The target is YhcF, a GntR-family DNA-binding transcriptional regulator from Bacillota.

Target sequence, possibly a single domain of the protein: MIFNDNLPIYIQIMNLIKKRIVIGELKEGDKLPSVRELSTELKVNPNTIQRSYQELEREELVFTQRGMGTFVVENKEIIKDLKKNMASNIVKSFITDMKSLGFNPLEIIELINDSVKEVK

Starting nanobody, numbered sequentially along the chain: QVQLQESGGGLVQAGGSLRLSCAASGSTSNIYRMGWYRQAPGKEREFVAGINDKDYTRYADSVKGRFTISRDNDTVYLQMNSLKPEDTAVYYCAASVPNPETPGRLKRYWGQGTQVTVSS

The two are predicted to dock like this:
Amino acid sequence: MIFNDNLPIYIQIMNLIKKRIVIGELKEGDKLPSVRELSTELKVNPNTIQRSYQELEREELVFTQRGMGTFVVENKEIIKDLKKNMASNIVKSFITDMKSLGFNPLEIIELINDSVKEVK
Amino acid sequence: QVQLQESGGGLVQAGGSLRLSCAASGSTSNIYRMGWYRQAPGKEREFVAGINDKDYTRYADSVKGRFTISRDNDTVYLQMNSLKPEDTAVYYCAASVPNPETPGRLKRYWGQGTQVTVSS
């Protein structure tokens, strides 16, 4: 994983875990890598990993079961909201970029419709 | 084993307020999250608000800014302000408890529900 300088590293680690949850690599009830394991994998200070896990727990995406590890929350509504929010951010960025290229809303909708028909 | 008892439902005029309570009893020491769901006639049960054991809260978009969830030990409250006729439903309390025999899994317990009716 390559970190960028525009975001704190702990937020980028949170985003990595969120993506793994949304795409199904980490399913409801799955155990996350330990702080030590992920620190070694990403070559990041364990305290930064721990902060990422604490913030994920604050967002109710994971929970810690004492002596057993940190797990993806078993709650379909929370996971659905996560997916919706990530998708919404992608759409906002896409629309912003299209407007900067001079596309109006109708042109954006037409382009999306044509492109979706080609993707199968 | 967790038992949940809701109270505070009733009839109220649009624009009014109600405060729901949910008292948990039994084996409550490991409750990870408590919350409220609602079900209108002919509709599916939907999430309303939740609070975890670190007092982090989550709300459905339809109630954000009008409803406030809070917790005092094993009792959870839902302050419902600016009520609308579309808030009419049976409100169910729910509690999630980690399963000690299956790490990463949660058992959910439900109350019997309390009716909220908002007249126009």

Nothing here rests on a binding measurement, as every structure and outcome is a prediction.

The first round makes the edit R105T in the binder's CDR3, which is predicted to be very harmful. In the parent sequence, the best design so far, R105 forms a salt bridge with target E74 and a hydrogen bond to the backbone of target E28. Threonine is short and uncharged, so it probably can replace neither interaction, and the variant has no reliable placement on the target.

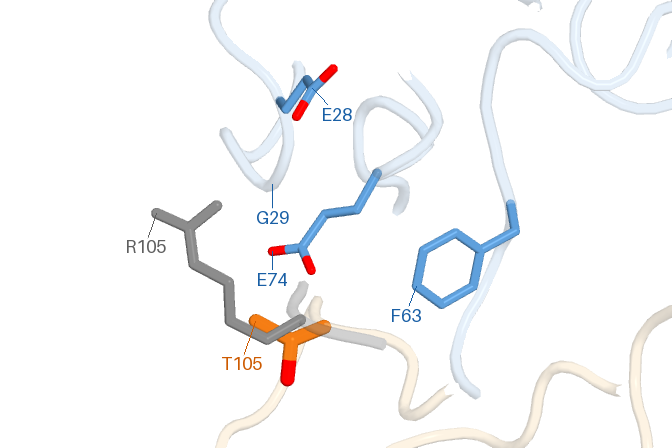
R105T beside target E28, G29, F63 and E74, with the old side chain in gray, the new one in orange and target residues in blue. Only one of the repeated predictions is pictured each time, with dashes for its possible hydrogen bonds; the text goes by what most predictions agree on, which may be fewer bonds.

With Y32L+G104D+L106N, the nanobody is expected to be a much weaker binder. Its Y32, in CDR1, and L106, in CDR3, both rest against target F63, while the backbones of G104 and L106 hydrogen-bond to target Q65 and E74, respectively. No convincing complex emerges after the edits. Putting polar asparagine against a phenyl ring is one plausible cost, but the three effects cannot be separated.

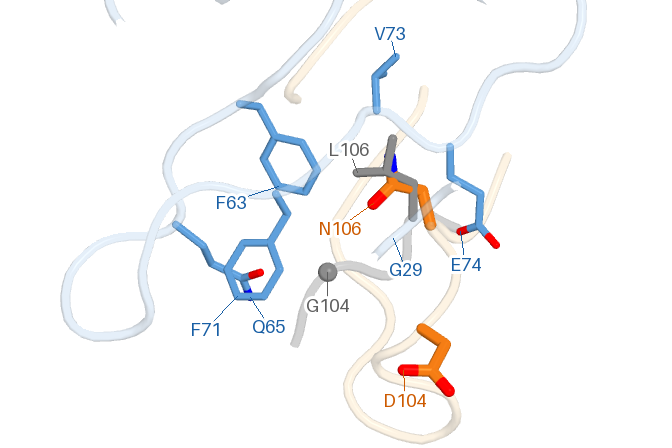
G104D and L106N near target F63, Q65 and E74, with the variant laid onto the earlier design's pose.

Next comes Y56E+R58N+G104K, which is predicted to be damaging. In CDR2, binder Y56 lies against the target's R58. The binder's own R58 forms salt bridges with target E60 and D81, hydrogen-bonds to the backbone of E59 and leans on I78. The variant's position is uncertain, perhaps because removing a cation and adding an anion suits this acidic surface poorly.

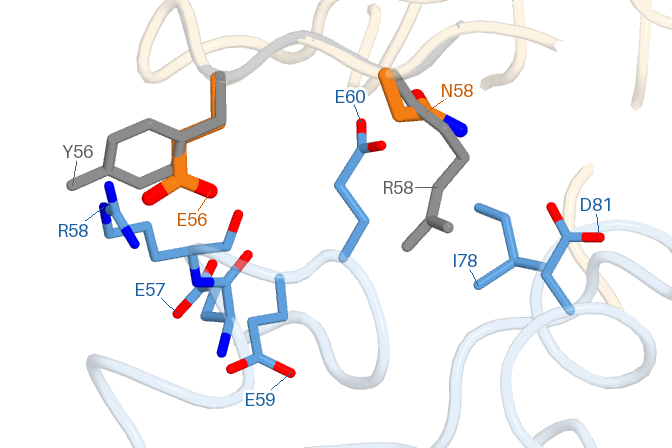
R58N and Y56E near target E57, R58, E60 and D81, with the variant superposed on the earlier design's pose.

Y32M+P98F+G104T is predicted to be strongly harmful. Binder Y32 and the CDR3 residue P98 share the surface of target F63, and their replacements are hydrophobic, yet no dependable binding mode is found. Shape may matter here, or the branched threonine may disturb the backbone geometry that lets binder G104 reach target Q65.

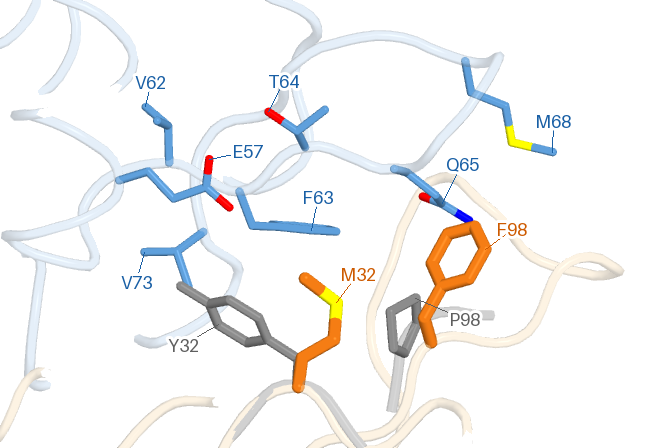
Y32M and P98F around target F63, Q65 and V73, with the variant placed on the earlier design's pose.

The fifth round tests R58K alone, and the result is expected to be a weaker binder. Lysine still lies against target E60 and I78, but the salt bridges to E60 and D81 and the hydrogen bond to E59 disappear. Elsewhere, binder R105 loses its bond to target E28, binder D53 comes close to the like-charged target E57, and binder N99 gains a backbone hydrogen bond to target Q65. Since the charge is unchanged, arginine's advantage probably lies in its broad guanidinium group, which can engage several oxygens at once.

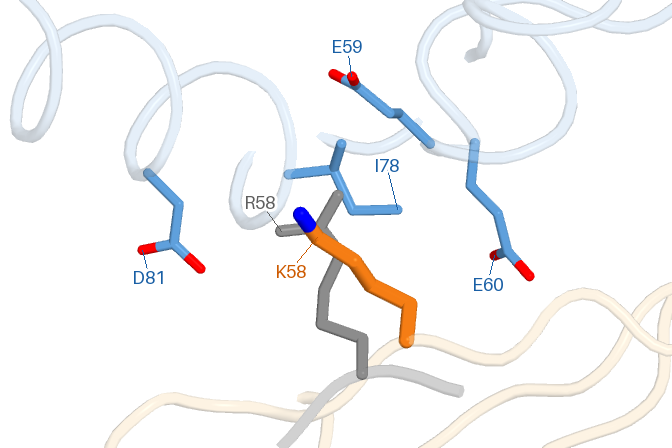
R58K among target E59, E60, I78 and D81.

Heavy damage is predicted for R58H+G104R+R105H. The binder gives up the arginines that pair with target E60, D81 and E74 for histidines, which are shorter and mostly neutral, and its G104 acquires a bulky side chain. The variant cannot be placed with confidence, so nothing suggests that the new arginine compensates.

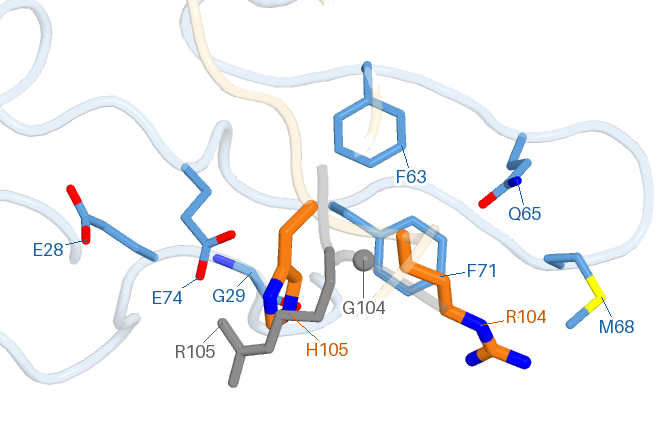
G104R and R105H near target E28, Q65, F71 and E74.

R33G+R58S+P98R is predicted to be tolerated, performing about as well as the parent sequence, but it sits on the target differently. Binder R33, in CDR1, had formed a salt bridge with target E60, whereas G33 has no stable partner. Binder S58 now touches the target's P105 and L106, and binder R98 pairs with target E110. The tie therefore does not show that the arginines are dispensable at the original site. The edits are not kept.

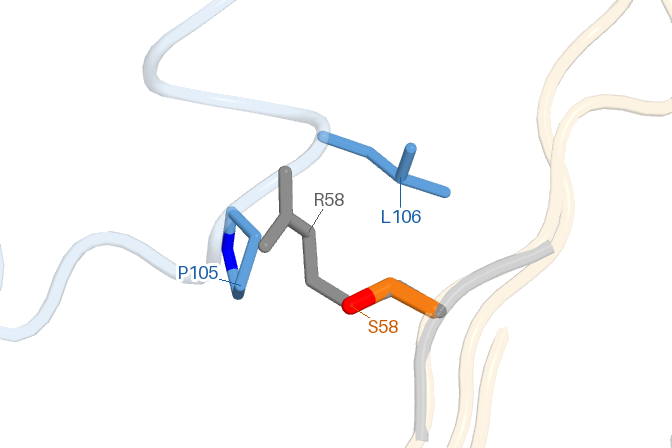
R58S beside target P105 and L106, with the old binder laid onto the new pose.

In the eighth round, Y32V+P103L+R108Q is expected to give a far weaker binder. Within CDR3, P103 nestles against target M68 and F71, while R108 only grazes target E74 and N75. No trustworthy complex is obtained. Leucine lacks the ring with which proline constrains the loop, and valine offers target F63 less surface than tyrosine, so either could contribute.

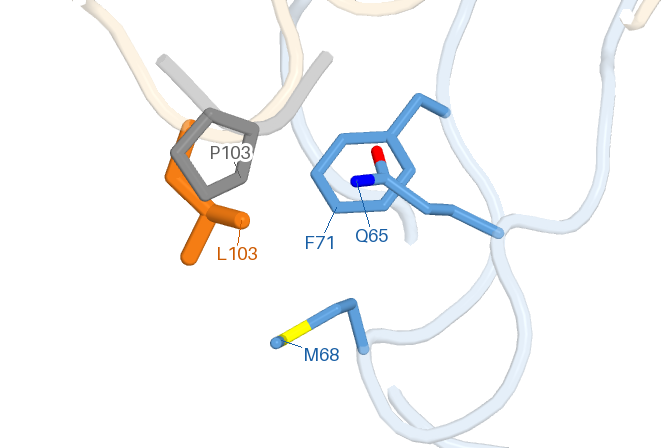
P103L next to target Q65, M68 and F71.

On its own, R33Q is predicted to be harmful. The salt bridge with target E60 gives way to a marginal contact, and binder R58 loses its hydrogen bond to target E59. As with R58K, binder D53 approaches target E57 and binder N99 gains a backbone bond to target Q65. Glutamine can donate hydrogen bonds, but here it apparently fails to hold the glutamate.

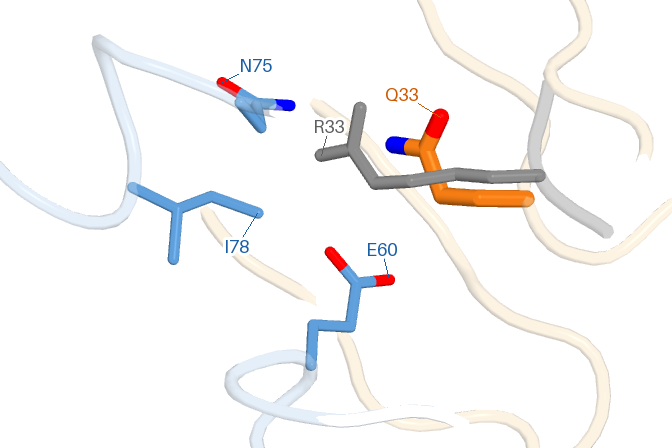
R33Q with target E60, N75 and I78.

The combination Y32F+L106N+R108D is predicted to be severely damaging. Phenylalanine preserves the binder's aromatic ring beside target F63, but asparagine removes leucine's nonpolar contact with that residue, and aspartate brings negative charge near target E74. The latter two edits are the likelier culprits on chemical grounds, although the variant yields no credible arrangement in which to check this.

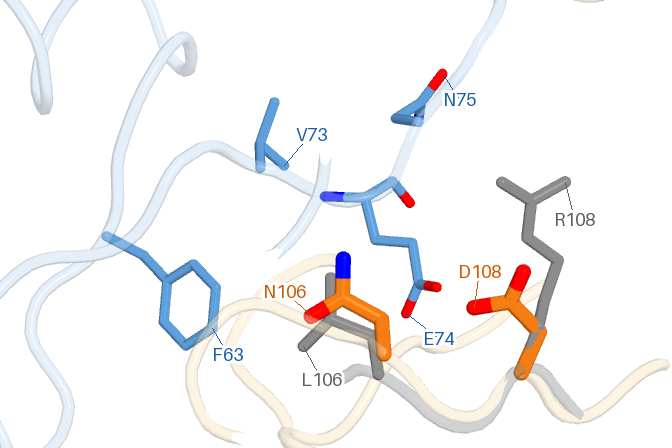
L106N and R108D near target F63, E74 and N75, with the variant overlaid on the earlier design's pose.

N52T+N99I+R108K is predicted to be advantageous. In CDR2, T52 lies against target E60 much as asparagine did. In CDR3, I99 and K108 have no persistent contacts, where their predecessors only brushed target Q65 and the E74–N75 pair. The contacts do not explain the gain, and no single edit can be credited. All three enter the parent sequence.

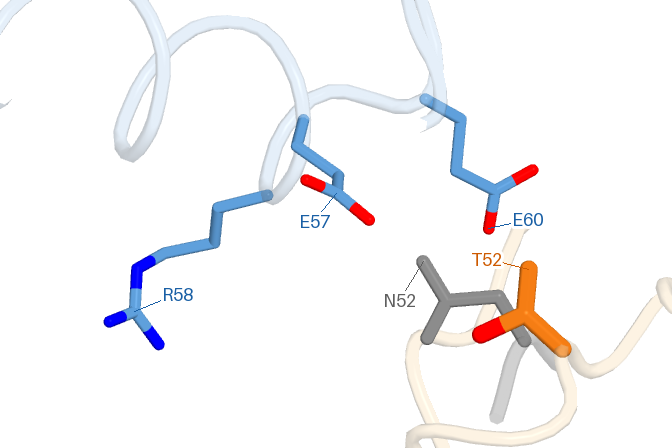
N52T beside target E57, R58 and E60.

Applied singly to this new parent sequence, Y56E is predicted to be very harmful. The tyrosine covers target E57 and R58 on a helix. Glutamate instead touches target R58 and E60 without forming a salt bridge to the arginine. A salt bridge appears between binder D61, in the framework, and target K84, but does not make up the loss. The likely cost is trading a broad ring for a negative charge among acidic neighbours.

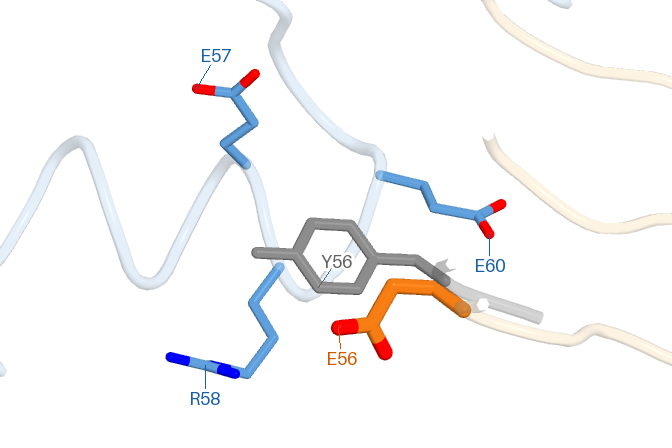
Y56E against target E57, R58 and E60.

The neighbouring CDR2 edit T57I is predicted to be harmless, with no clear gain. Threonine and isoleucine alike make only glancing contact with target E60, which suggests that this side chain contributes little. The parent sequence keeps threonine.

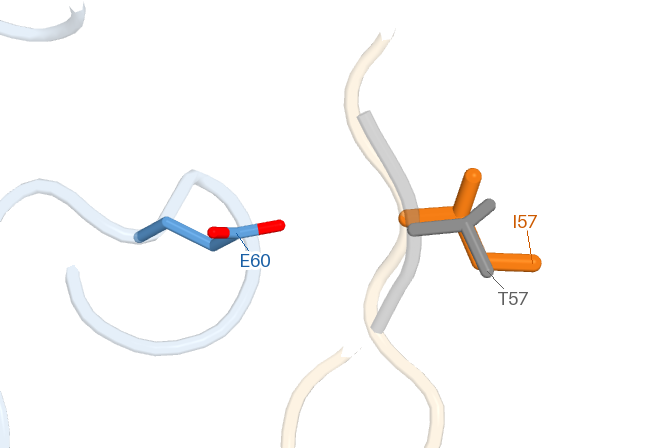
T57I near target E60.

The variant carrying R58W+G104T+L106V is expected to be a much weaker binder. Tryptophan cannot reproduce the salt bridges of binder R58 with target E60 and D81. Threonine and valine add branching close to the backbone just where CDR3 hydrogen-bonds to target Q65 and E74. Any of these could explain why no well-defined complex results.

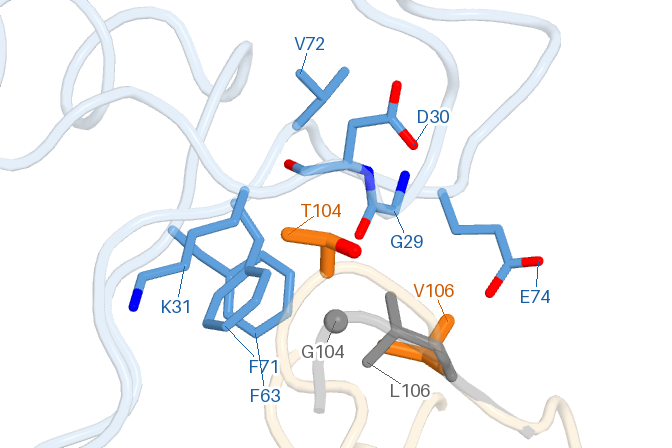
G104T and L106V near target F63, F71 and E74, with the variant laid onto the earlier design's pose.

For R58L+P100F+L106M, the prediction is again strongly harmful. Binder P100, in CDR3, has only a slight contact with target M68, and methionine keeps binder position 106 hydrophobic. Leucine at binder position 58, however, offers nothing to the target's carboxylates. That is a plausible cause, though the variant's placement is too uncertain to apportion blame.

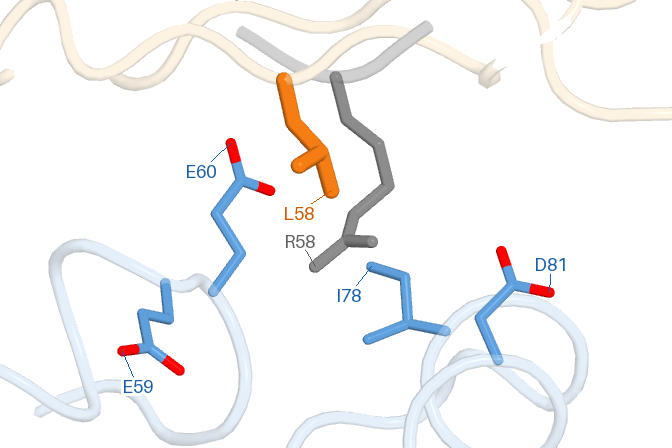
R58L among target E59, E60, I78 and D81.

The sixteenth round introduces P98M, which is predicted to be helpful. In the current parent sequence, the proline scarcely reaches target Q65. Methionine lies against both Q65 and F63, while binder Y32 gains contact with target V73 and binder R105 settles against target E74. A long, flexible, nonpolar side chain seems to fill the space over this target strand better. The earlier P98F came with other edits and so offers no clean comparison. M98 is carried forward.

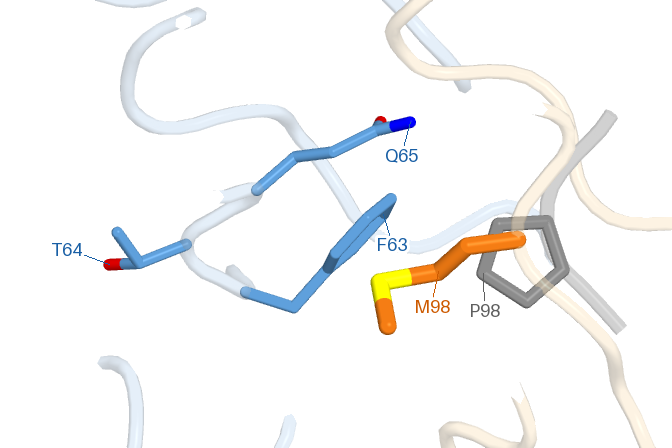
P98M beside target F63, T64 and Q65.

R58I, made alone, is predicted to be highly damaging. The binder's arginine had engaged target E59, E60, D81 and I78, and without it no reliable binding mode remains. Isoleucine might suit I78 but cannot bond to the surrounding oxygens. Together with R58K, this suggests that the site rewards arginine's polar head as well as its nonpolar stem.

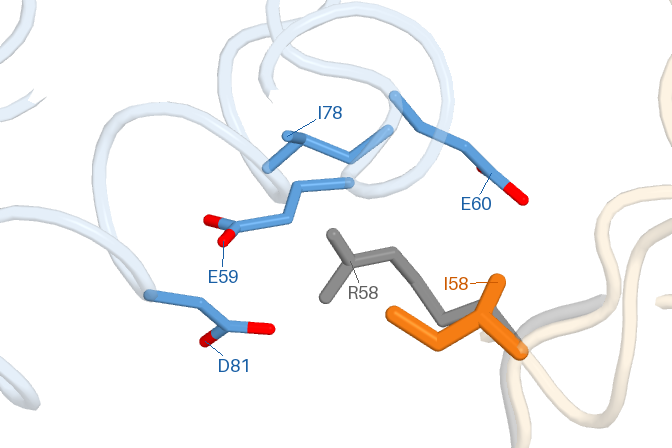
R58I near target E59, E60, I78 and D81, with the variant set on the earlier design's pose.

With R33H+D53N+T102A, the nanobody is expected to be a stronger binder. H33 replaces the salt bridge to target E60 with a hydrogen bond. Binder positions 53, in CDR2, and 102, in CDR3, have no lasting target contact before or after. Binder R58 now rests against target E60 and keeps that salt bridge, but loses its bonds to E59 and D81, and binder L106 no longer packs against target E74.

These contacts do not readily explain the gain. Histidine may hold target E60 where glutamine could not, and D53N may ease repulsion from target E57, but neither edit is tested alone. All three are retained.

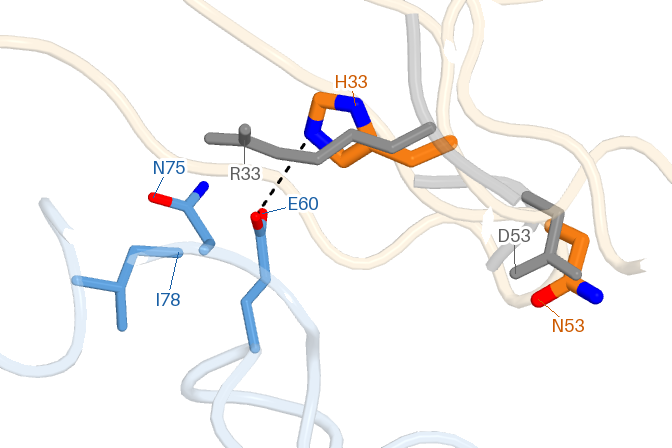
R33H and D53N with target E60, N75 and I78.

The best design overall carries R33H+N52T+D53N+P98M+N99I+T102A+R108K. It has a confidently modelled interface and is expected to be a much stronger binder than the starting nanobody.

Final sequence: QVQLQESGGGLVQAGGSLRLSCAASGSTSNIYHMGWYRQAPGKEREFVAGITNKDYTRYADSVKGRFTISRDNDTVYLQMNSLKPEDTAVYYCAASVMIPEAPGRLKKYWGQGTQVTVSS

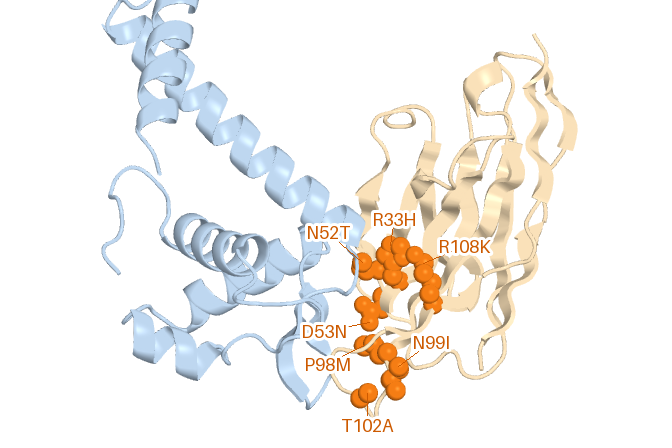
The final complex, with the target in pale blue, the binder in pale orange and side chains that differ from the start as orange spheres.

Around the target's acidic E57 and E60, the predictions favor cations and hydrogen-bond donors. Binder position 58 is best served by arginine, which pairs with target E60 and covers I78, and position 33 by a side chain that actually bonds to E60, as arginine and histidine do. Binder T52 rests on the same glutamate, K54 forms a salt bridge with target E57, and the ring of Y56 spans target E57 and R58.

Over the target's strands, the predictions favor nonpolar packing, with binder Y32, M98 and L106 around target F63 and binder P103 against target M68 and F71. The backbones of binder I99 and G104 hydrogen-bond to target Q65, and that of L106 to target E74, while binder R105 links target E74 and E28. Of the gains, only methionine at 98 is demonstrated by a single edit.

The clearest things to avoid in the binder are threonine at 105, lysine or isoleucine at 58, glutamine at 33 and glutamate at 56. Keeping Y32, P103, G104 and L106 also looks prudent, since every variant altering them is predicted to be a weaker binder, although each of those variants carries other edits too.